The target is probable 5-hydroxyisourate hydrolase R09H10.3, from Rhabditomorpha.

Target sequence: MNKFSLFFALTATLMTITESAVPTASISAHVLDISGGSPAGGVQILAYIQQNDDWTKIGSEFTQDNGRVDWVSPDFTLIPGTYRLVYITEPYYKAKNVESFYPYVEVVFNIRDATQHYHVPLTLSPWGYSTYRGS

Starting minibinder sequence: QSVAEEMVNADLAKLSPEELKKLLDKMEEYLKENDKDGKYYTQMQKYLRLFDFILKEDSPDKDDDLLLIAQPAQQNVQDFLQ

In silico complex, binder last:
């Protein structure tokens, strides 16, 4: 019997549990369909960083059934800069046979401290949206 | 009328998730009794459905999401009063 292998399995499980919080140096999003009263699943979110006055794509993720993306740019190491998220919202409403005023929604924001977590939520309806930064 | 003023003037950013829930429940009950057309009451039920969904999640971002829902819920009552 290999006690060392059992010990590794237990510590790996415990480390997984202790990492349940959203990691630092990350950008998360949440799309909330306030007109339908539900989270908005399957919404594509494109992420960009500004470099030399151009937008460089750093991610493309779809919201889960709960409307969340835990990490909009999972393969990009955050650096200080100006970021842009593009929420591809029109197909979500088209699938519901609802006309939306918005073909997509963009949110542009600055990150000075690239070691922190940033959450960029969006409430959404066919004729309005809102977002804000919490504390 | 005084109850309605308290609801629309509440500083949402200072309320805990439990306090926000109690406030939104009061808003729903107020609209249930006073919104004869039912337009604002029906919309409030949708805000509460979303709020309850988020409240049950285990997310470090839930407080920001709850506040983002509470803001249009408060505005909905303010619009009804106009």
């Amino acid at each position: 019997m290999n006690k060392f292998s059992l010990f590794f399995a237990l510590t790996a499980t415990l480390m997984t549990i202790t990492e349940s919080a959203v990691p630092t140096a990350s950008i998360s999003a949440h799309v909330l369909d306030i007109s339908g009263g539900s989270p908005a699943g399957g919404v594509q979110i494109l992420a960009y960083i500004q470099q030399n006055d151009d937008w460089t794509k750093i991610g493309s993720e779809f919201t889960q059934d709960n409307g969340r993306v835990d990490w909009v740019s999972p393969d990009f190491t955050l650096i200080p800069g100006t970021y842009r998220l593009v929420y591809i919202t029109e197909p979500y409403y088209k699938a519901k046979n609802v006309e939306s005023f918005y073909p997509y929604v963009e949110v542009v924001f600055n990150i000075r401290d690239a070691t922190q977590h940033y959450h960029v939520p969006l409430t959404l309806s066919p004729w309005g949206y809102s977002t804000y930064r919490g504390s | 009328q005084s109850v309605a003023e308290e609801m629309v003037n509440a500083d949402l950013a200072k309320l805990s998730p439990e306090e926000l829930k109690k406030l939104l429940d009061k808003m729903e009950e107020y609209l249930k009794e006073n919104d004869k057309d039912g337009k604002y009451y029906t919309q409030m039920q949708k805000y509460l459905r979303l709020f309850d969904f988020i409240l049950k999640e285990d997310s470090p971002d839930k407080d920001d999401d709850l506040l983002l829902i509470a803001q249009p819920a408060q505005q909905n009552v303010q619009d009804f009063l106009q």

Nothing here comes from a binding experiment: every structure and outcome is a computed prediction.

## Trial 1: Positions 50, 57 and 69

Three swaps enter the binder together: L to N at position 50, E to I at position 57 and I to V at position 69. L50, in helix 3, rests against the target's L32, I34, G37, S38 and P39. E57, in a loop, forms a salt bridge with target R68, and I69, in helix 4, touches target L32.

Compared with the starting design, the variant's predicted binding is far worse, and the swaps are dropped. No reliable bound arrangement emerges. Losing both nonpolar contact and a charge pair is a plausible cause, but we cannot single out one swap.

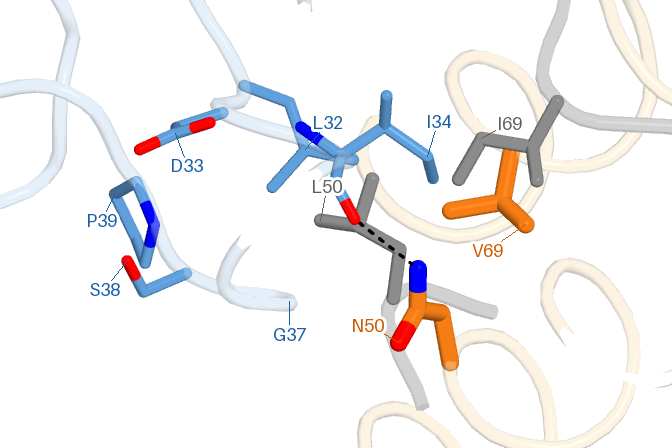
L to N at position 50 and I to V at position 69 near target L32, I34 and P39, with old side chains gray, new ones orange and target residues blue. Only one of the repeated predictions is pictured each time, with dashes for its possible hydrogen bonds; the description keeps to bonds found in a majority of the models.

## Trial 2: Position 64

The swap is D to T at position 64, in helix 4. D64 makes a backbone hydrogen bond with target Y132 and lies against target G134.

The swap is predicted to be neutral for affinity and is not kept. T64 touches target H119 and G134 without that hydrogen bond. Elsewhere, binder P72 reaches target I34, while binder K46 leaves target G37. These gains and losses may roughly cancel.

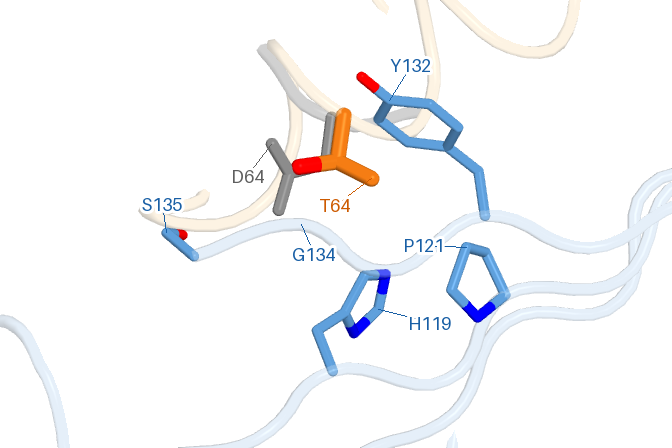
D to T at position 64, with target H119, Y132 and G134.

## Trial 3: Position 47

In helix 3, the swap is Y to L at position 47. The tyrosine sits against target I34.

With leucine in place, the binder is predicted to hold the target more tightly, making this the best design so far. L47 touches the same I34, so the contacts alone do not explain the gain. Perhaps a smaller, purely aliphatic side chain fits against isoleucine more comfortably than a ring bearing a hydroxyl.

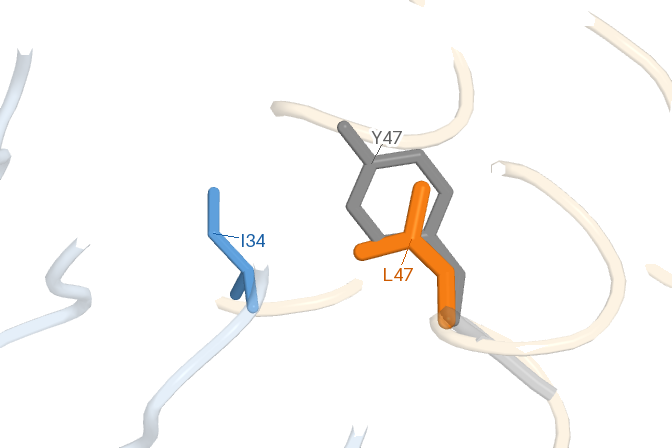
Y to L at position 47, beside target I34.

## Trial 4: Position 46

Next door in helix 3, the swap is K to A at position 46. K46 hydrogen-bonds to the backbone of target S35 and touches target G37.

Set against the best design so far, the variant is judged far worse in predicted binding, so K46 stays. The binder can no longer be placed on the target with confidence. Alanine has neither lysine's reach nor its hydrogen-bonding amino group, so the swap probably removes an anchor to this target loop.

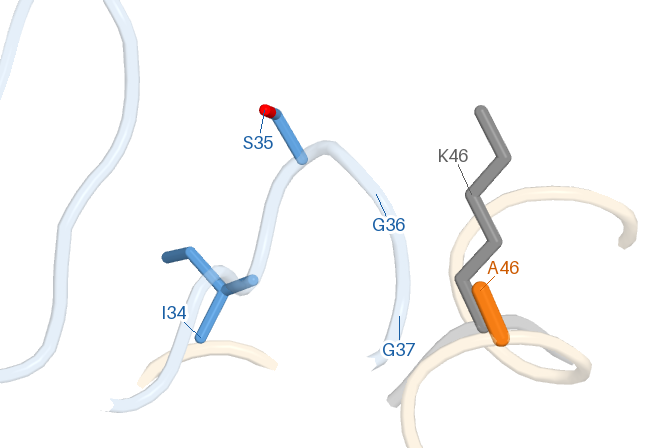
K to A at position 46, laid onto the earlier design's pose near target S35 and G37.

## Trial 5: Position 49

This trial swaps R to K at position 49, in helix 3. R49 hydrogen-bonds to the target backbone at G36 and G37.

The swap enhances predicted affinity and joins L47 in the best design so far. Yet K49 only grazes target G37, and binder I54 loses its contact with target H30. The contacts do not account for the improvement. One possibility is that arginine's hydrogen bonds fail to repay the cost of immobilizing it and stripping away its water.

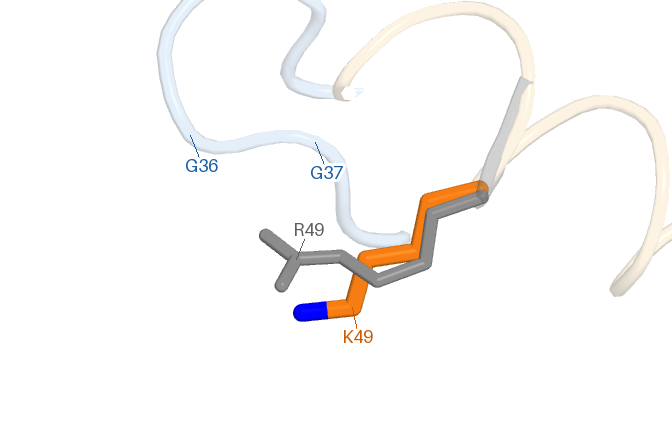
R to K at position 49, with target G36 and G37.

## Trial 6: Positions 54, 62 and 72

The swaps are I to V at position 54, K to A at position 62 and P to V at position 72. I54, in helix 3, touches target L32. K62 and P72, in helix 4, have no consistent partner on the target.

With all three in place, the binder is expected to bind more tightly, and all are carried forward. V54 brushes target H30, L32 and R68, A62 just reaches R68, and V72 settles against target T123. Replacing proline may steady the helix by restoring a backbone hydrogen bond donor, but the credit belongs to the set.

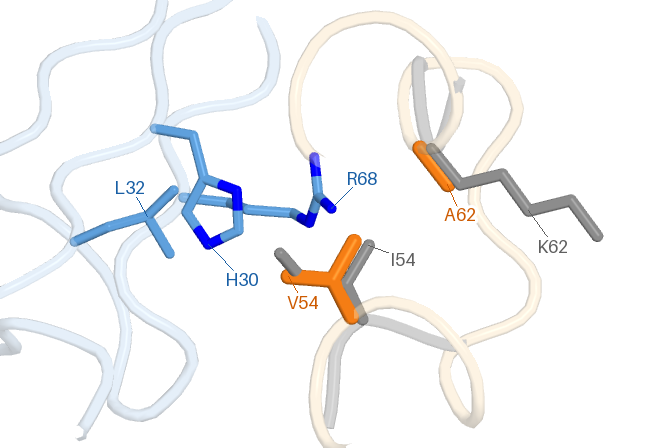
I to V at position 54 and K to A at position 62, with target H30, L32 and R68.

## Trial 7: Positions 57, 61 and 65

Here the swaps are E to W at position 57, D to S at position 61 and D to F at position 65. Loop residue E57 bonds with target N66 and R68. In helix 4, D61 hydrogen-bonds to target S28, H117 and H119, while D65 hydrogen-bonds to H30 and H119 and forms a salt bridge with R68.

The variant's computed binding is far worse than that of the best design so far, and the set is discarded. No dependable complex is predicted. Removing these carboxylates likely dismantles the polar network around the target's histidines and arginine, though their separate contributions are unresolved.

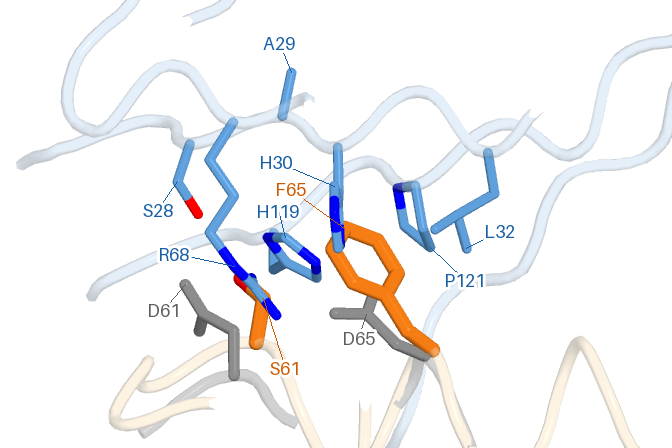
D to F at position 65 and D to S at position 61, laid onto the earlier design's pose near target S28, H30, R68 and H119.

## Trial 8: Position 72

The swap is V to E at position 72, where the helix 4 valine touches target T123.

Predicted affinity is essentially unaffected, and V72 remains. E72 touches target I34 and T123 and hydrogen-bonds to T123 and S130, while binder D61 gains packing against target H117. Extra bonds need not help: they may only offset the cost of drawing a charged group out of water.

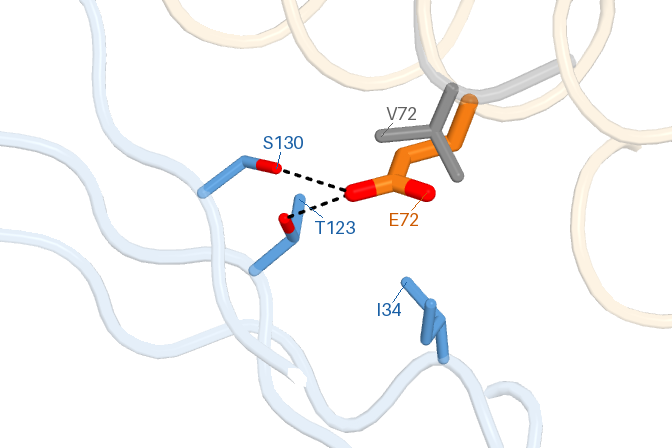
V to E at position 72, with target I34, T123 and S130.

## Trial 9: Position 62

This trial swaps A to L at position 62, in helix 4. The alanine makes only glancing contact with target R68.

Carrying leucine, the binder is predicted to bind more loosely, so A62 stays. L62 finds no lasting target contact. Losing so faint a touch hardly explains the result, though added bulk might disturb the neighboring polar network.

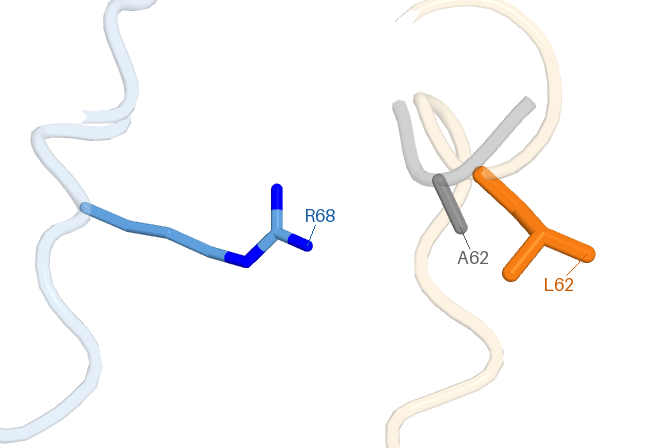
A to L at position 62, with target R68.

## Trial 10: Position 65

The swap is D to Y at position 65, in helix 4. D65 hydrogen-bonds to target H30 and H119 and pairs with the charge of target R68.

Weighed against the best design so far, the variant has far worse predicted binding and is set aside. Its placement on the target is uncertain. Tyrosine is bulky and uncharged, like the phenylalanine in trial 7, and this single swap suggests that the site depends on a compact, negative side chain.

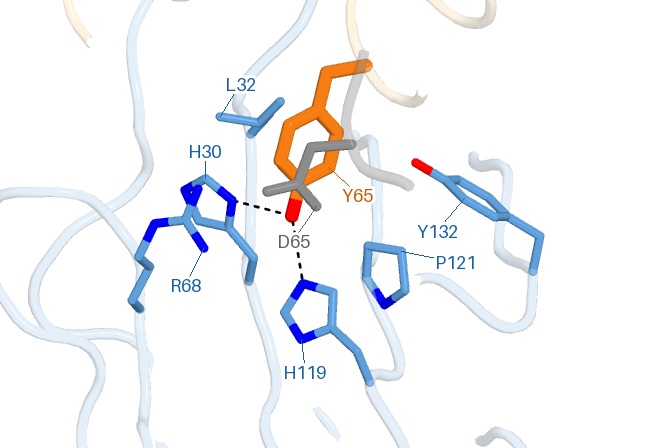
D to Y at position 65, with target H30, R68 and H119.

## Trial 11: Position 50

In helix 3, the swap is L to S at position 50. The leucine covers target L32, I34, G37, S38 and P39.

The swap reduces predicted affinity, and L50 is retained. S50 touches target G37 and hydrogen-bonds to the backbone of S38. Binder K46, K49 and V54 gain contacts with target G36, G37 and L32, respectively, but binder Q43 loses its hydrogen bond to I34 and V72 leaves T123. A small polar residue probably cannot replace leucine's nonpolar coverage, which also fits the asparagine in trial 1.

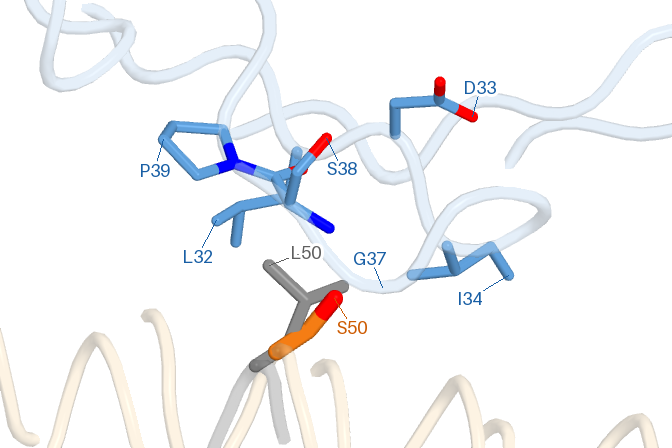
L to S at position 50, with target L32, I34, G37, S38 and P39.

## Trial 12: Position 71

The swap is Q to H at position 71, in helix 4. Q71 leans on target Y132.

With histidine there, the binder is expected to bind as before, and the swap is not kept. H71 also leans on Y132, so offering the tyrosine a ring apparently adds little.

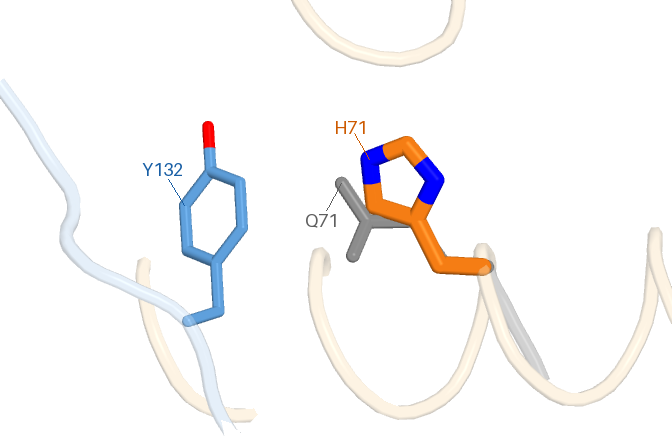
Q to H at position 71, beside target Y132.

## Trial 13: Position 3

This trial swaps V to P at position 3, in helix 1. V3 has no regular contact with the target.

The variant is judged equivalent to the best design so far in predicted binding, and V3 stays. P3 likewise has no target partner. Proline often disrupts helices, but is probably tolerated this near the start of one, where backbone amides lack helical partners anyway.

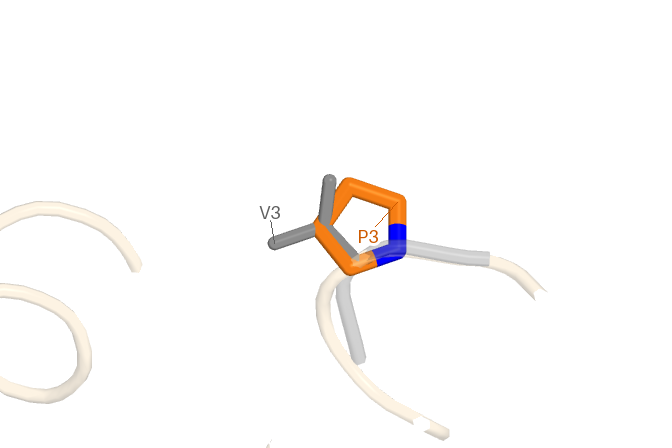
V to P at position 3, with no target residue close enough to draw.

## Trial 14: Position 71

Back in helix 4, the swap is Q to I at position 71, again replacing the glutamine that touches target Y132.

The swap is neutral for modelled affinity, so Q71 remains. I71 keeps the Y132 contact. An amide, a ring and a branched hydrocarbon all fare alike, suggesting that this contact demands little specific chemistry.

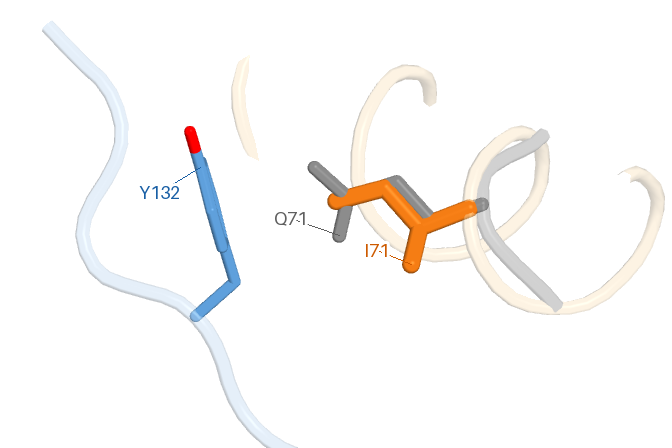
Q to I at position 71, beside target Y132.

## Trial 15: Position 69

The swap is I to E at position 69. This helix 4 isoleucine sits against target L32.

With glutamate in place, the binder is predicted to bind far more loosely, and I69 stays. No trustworthy bound structure is available to inspect. Leucine offers a carboxylate no polar partner, so burying a charge against it is the likely problem.

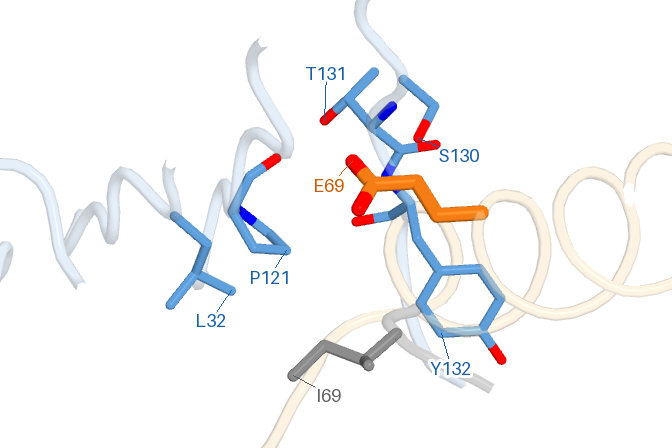
I to E at position 69, laid onto the earlier design's pose near target L32, P121 and Y132.

## Trial 16: Position 53

In helix 3, the swap is F to R at position 53. The phenylalanine lies against target P39 and N66.

Relative to the best design so far, predicted binding is worse, so F53 is kept. R53 still touches P39 but loses N66. A flat aromatic ring probably covers this patch better than a flexible, charged chain, and such rings often stack well on proline.

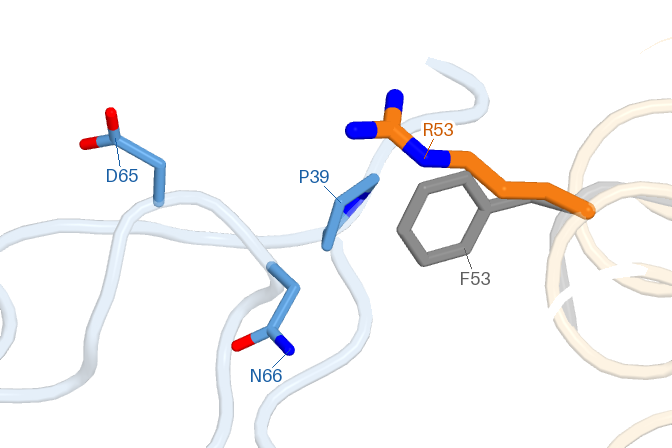
F to R at position 53, with the target's P39, D65 and N66.

## Trial 17: Position 70

This trial swaps A to L at position 70, a helix 4 site without sustained target contact.

The swap leaves predicted affinity about the same and is not carried forward. L70 does not engage the target either, so its extra nonpolar surface presumably goes unused.

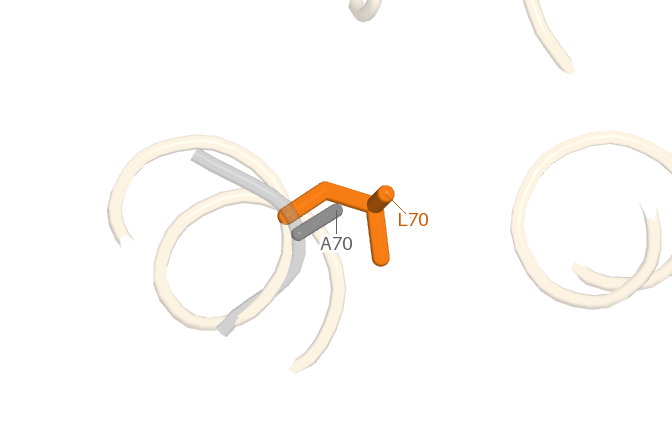
A to L at position 70, with no target residue near enough to show.

## Trial 18: Position 49

The swap is K to E at position 49, reversing the charge of a helix 3 residue that only skims target G37.

With glutamate there, the binder is expected to bind much as before, and K49 stays. E49 lightly touches target G36 and G37, while binder K46 loses its packing against S35. Positive charge seems unimportant here, so the gain in trial 5 may owe more to removing arginine than to adding lysine.

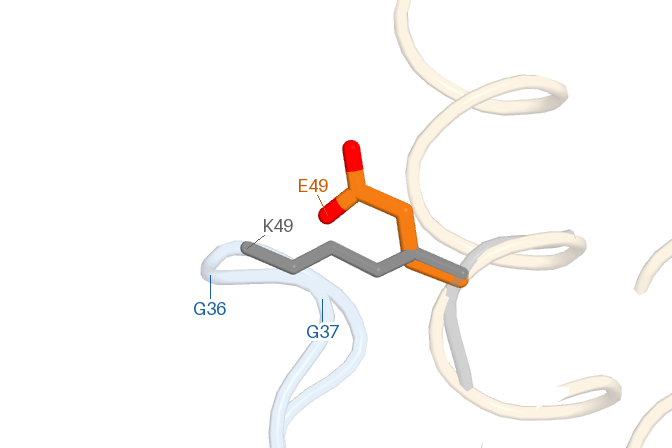
K to E at position 49, with target G36 and G37.

## Trial 19: Position 68

The swap is L to W at position 68, in helix 4. The leucine nestles among target P121, L122, T123, S130, T131 and Y132.

The swap sharply reduces predicted affinity, and L68 is retained. W68 keeps those partners except L122, and binder E57 loses its hydrogen bond to target N66. These changes look modest for so large a drop. Tryptophan may be too big to seat as deeply, straining the rest of the interface.

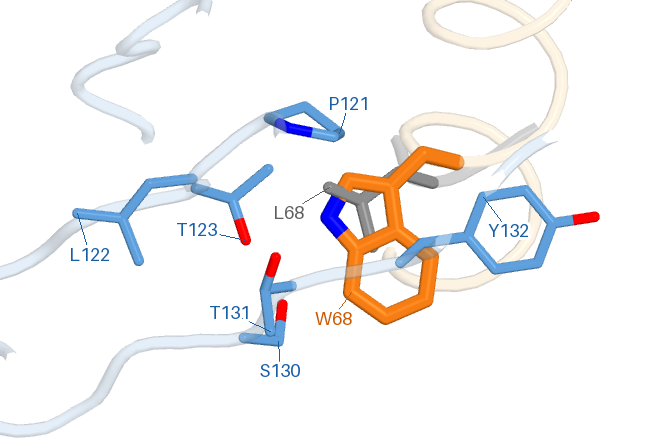
L to W at position 68, with target P121, L122, T123 and Y132.

## The best design overall

The best design comes from trial 6 and carries Y to L at position 47, R to K at position 49, I to V at position 54, K to A at position 62 and P to V at position 72. Its predicted binding is far better than the starting design's, and its interface is modelled with confidence.

Final sequence: QSVAEEMVNADLAKLSPEELKKLLDKMEEYLKENDKDGKYYTQMQKLLKLFDFVLKEDSPDADDDLLLIAQVAQQNVQDFLQ

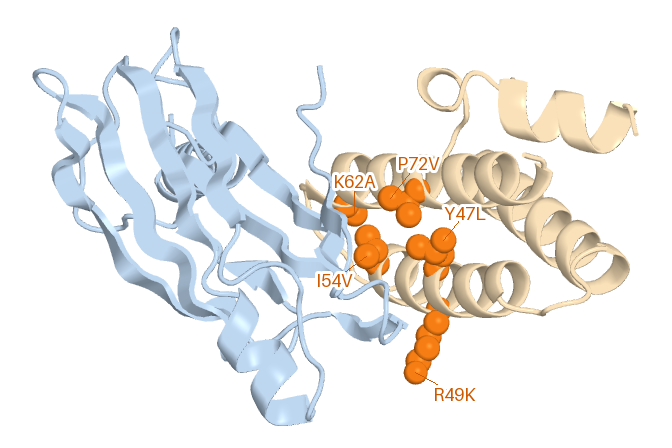
The whole final complex, with the target pale blue, the binder pale orange and side chains that differ from the start as orange spheres.

## What this target wants

The predictions favor well-fitted nonpolar side chains on binder helices 3 and 4: leucine at 47 against target I34, leucine at 50 across the stretch from L32 to P39, phenylalanine at 53 on P39 and N66, leucine at 68 among P121, T123 and Y132, and isoleucine at 69 on L32.

They also favor keeping the polar anchors. Binder K46 reaches the backbone of target S35, and binder D65 links target H30, H119 and R68. The binder's acidic E57 and D61 join that network, although they are changed only in combination. Likewise, V54, A62 and V72 are favored as a group. Positions 3, 64, 70 and 71 tolerate the swaps tried, and 49 and 72 both accept glutamate.

The predictions argue against small polar residues at 50, arginine at 49 or 53, glutamate at 69, trimming K46, and extra bulk at 62, 65 or 68. Overall, they favor matching each site's size and polarity over simply adding hydrogen bonds.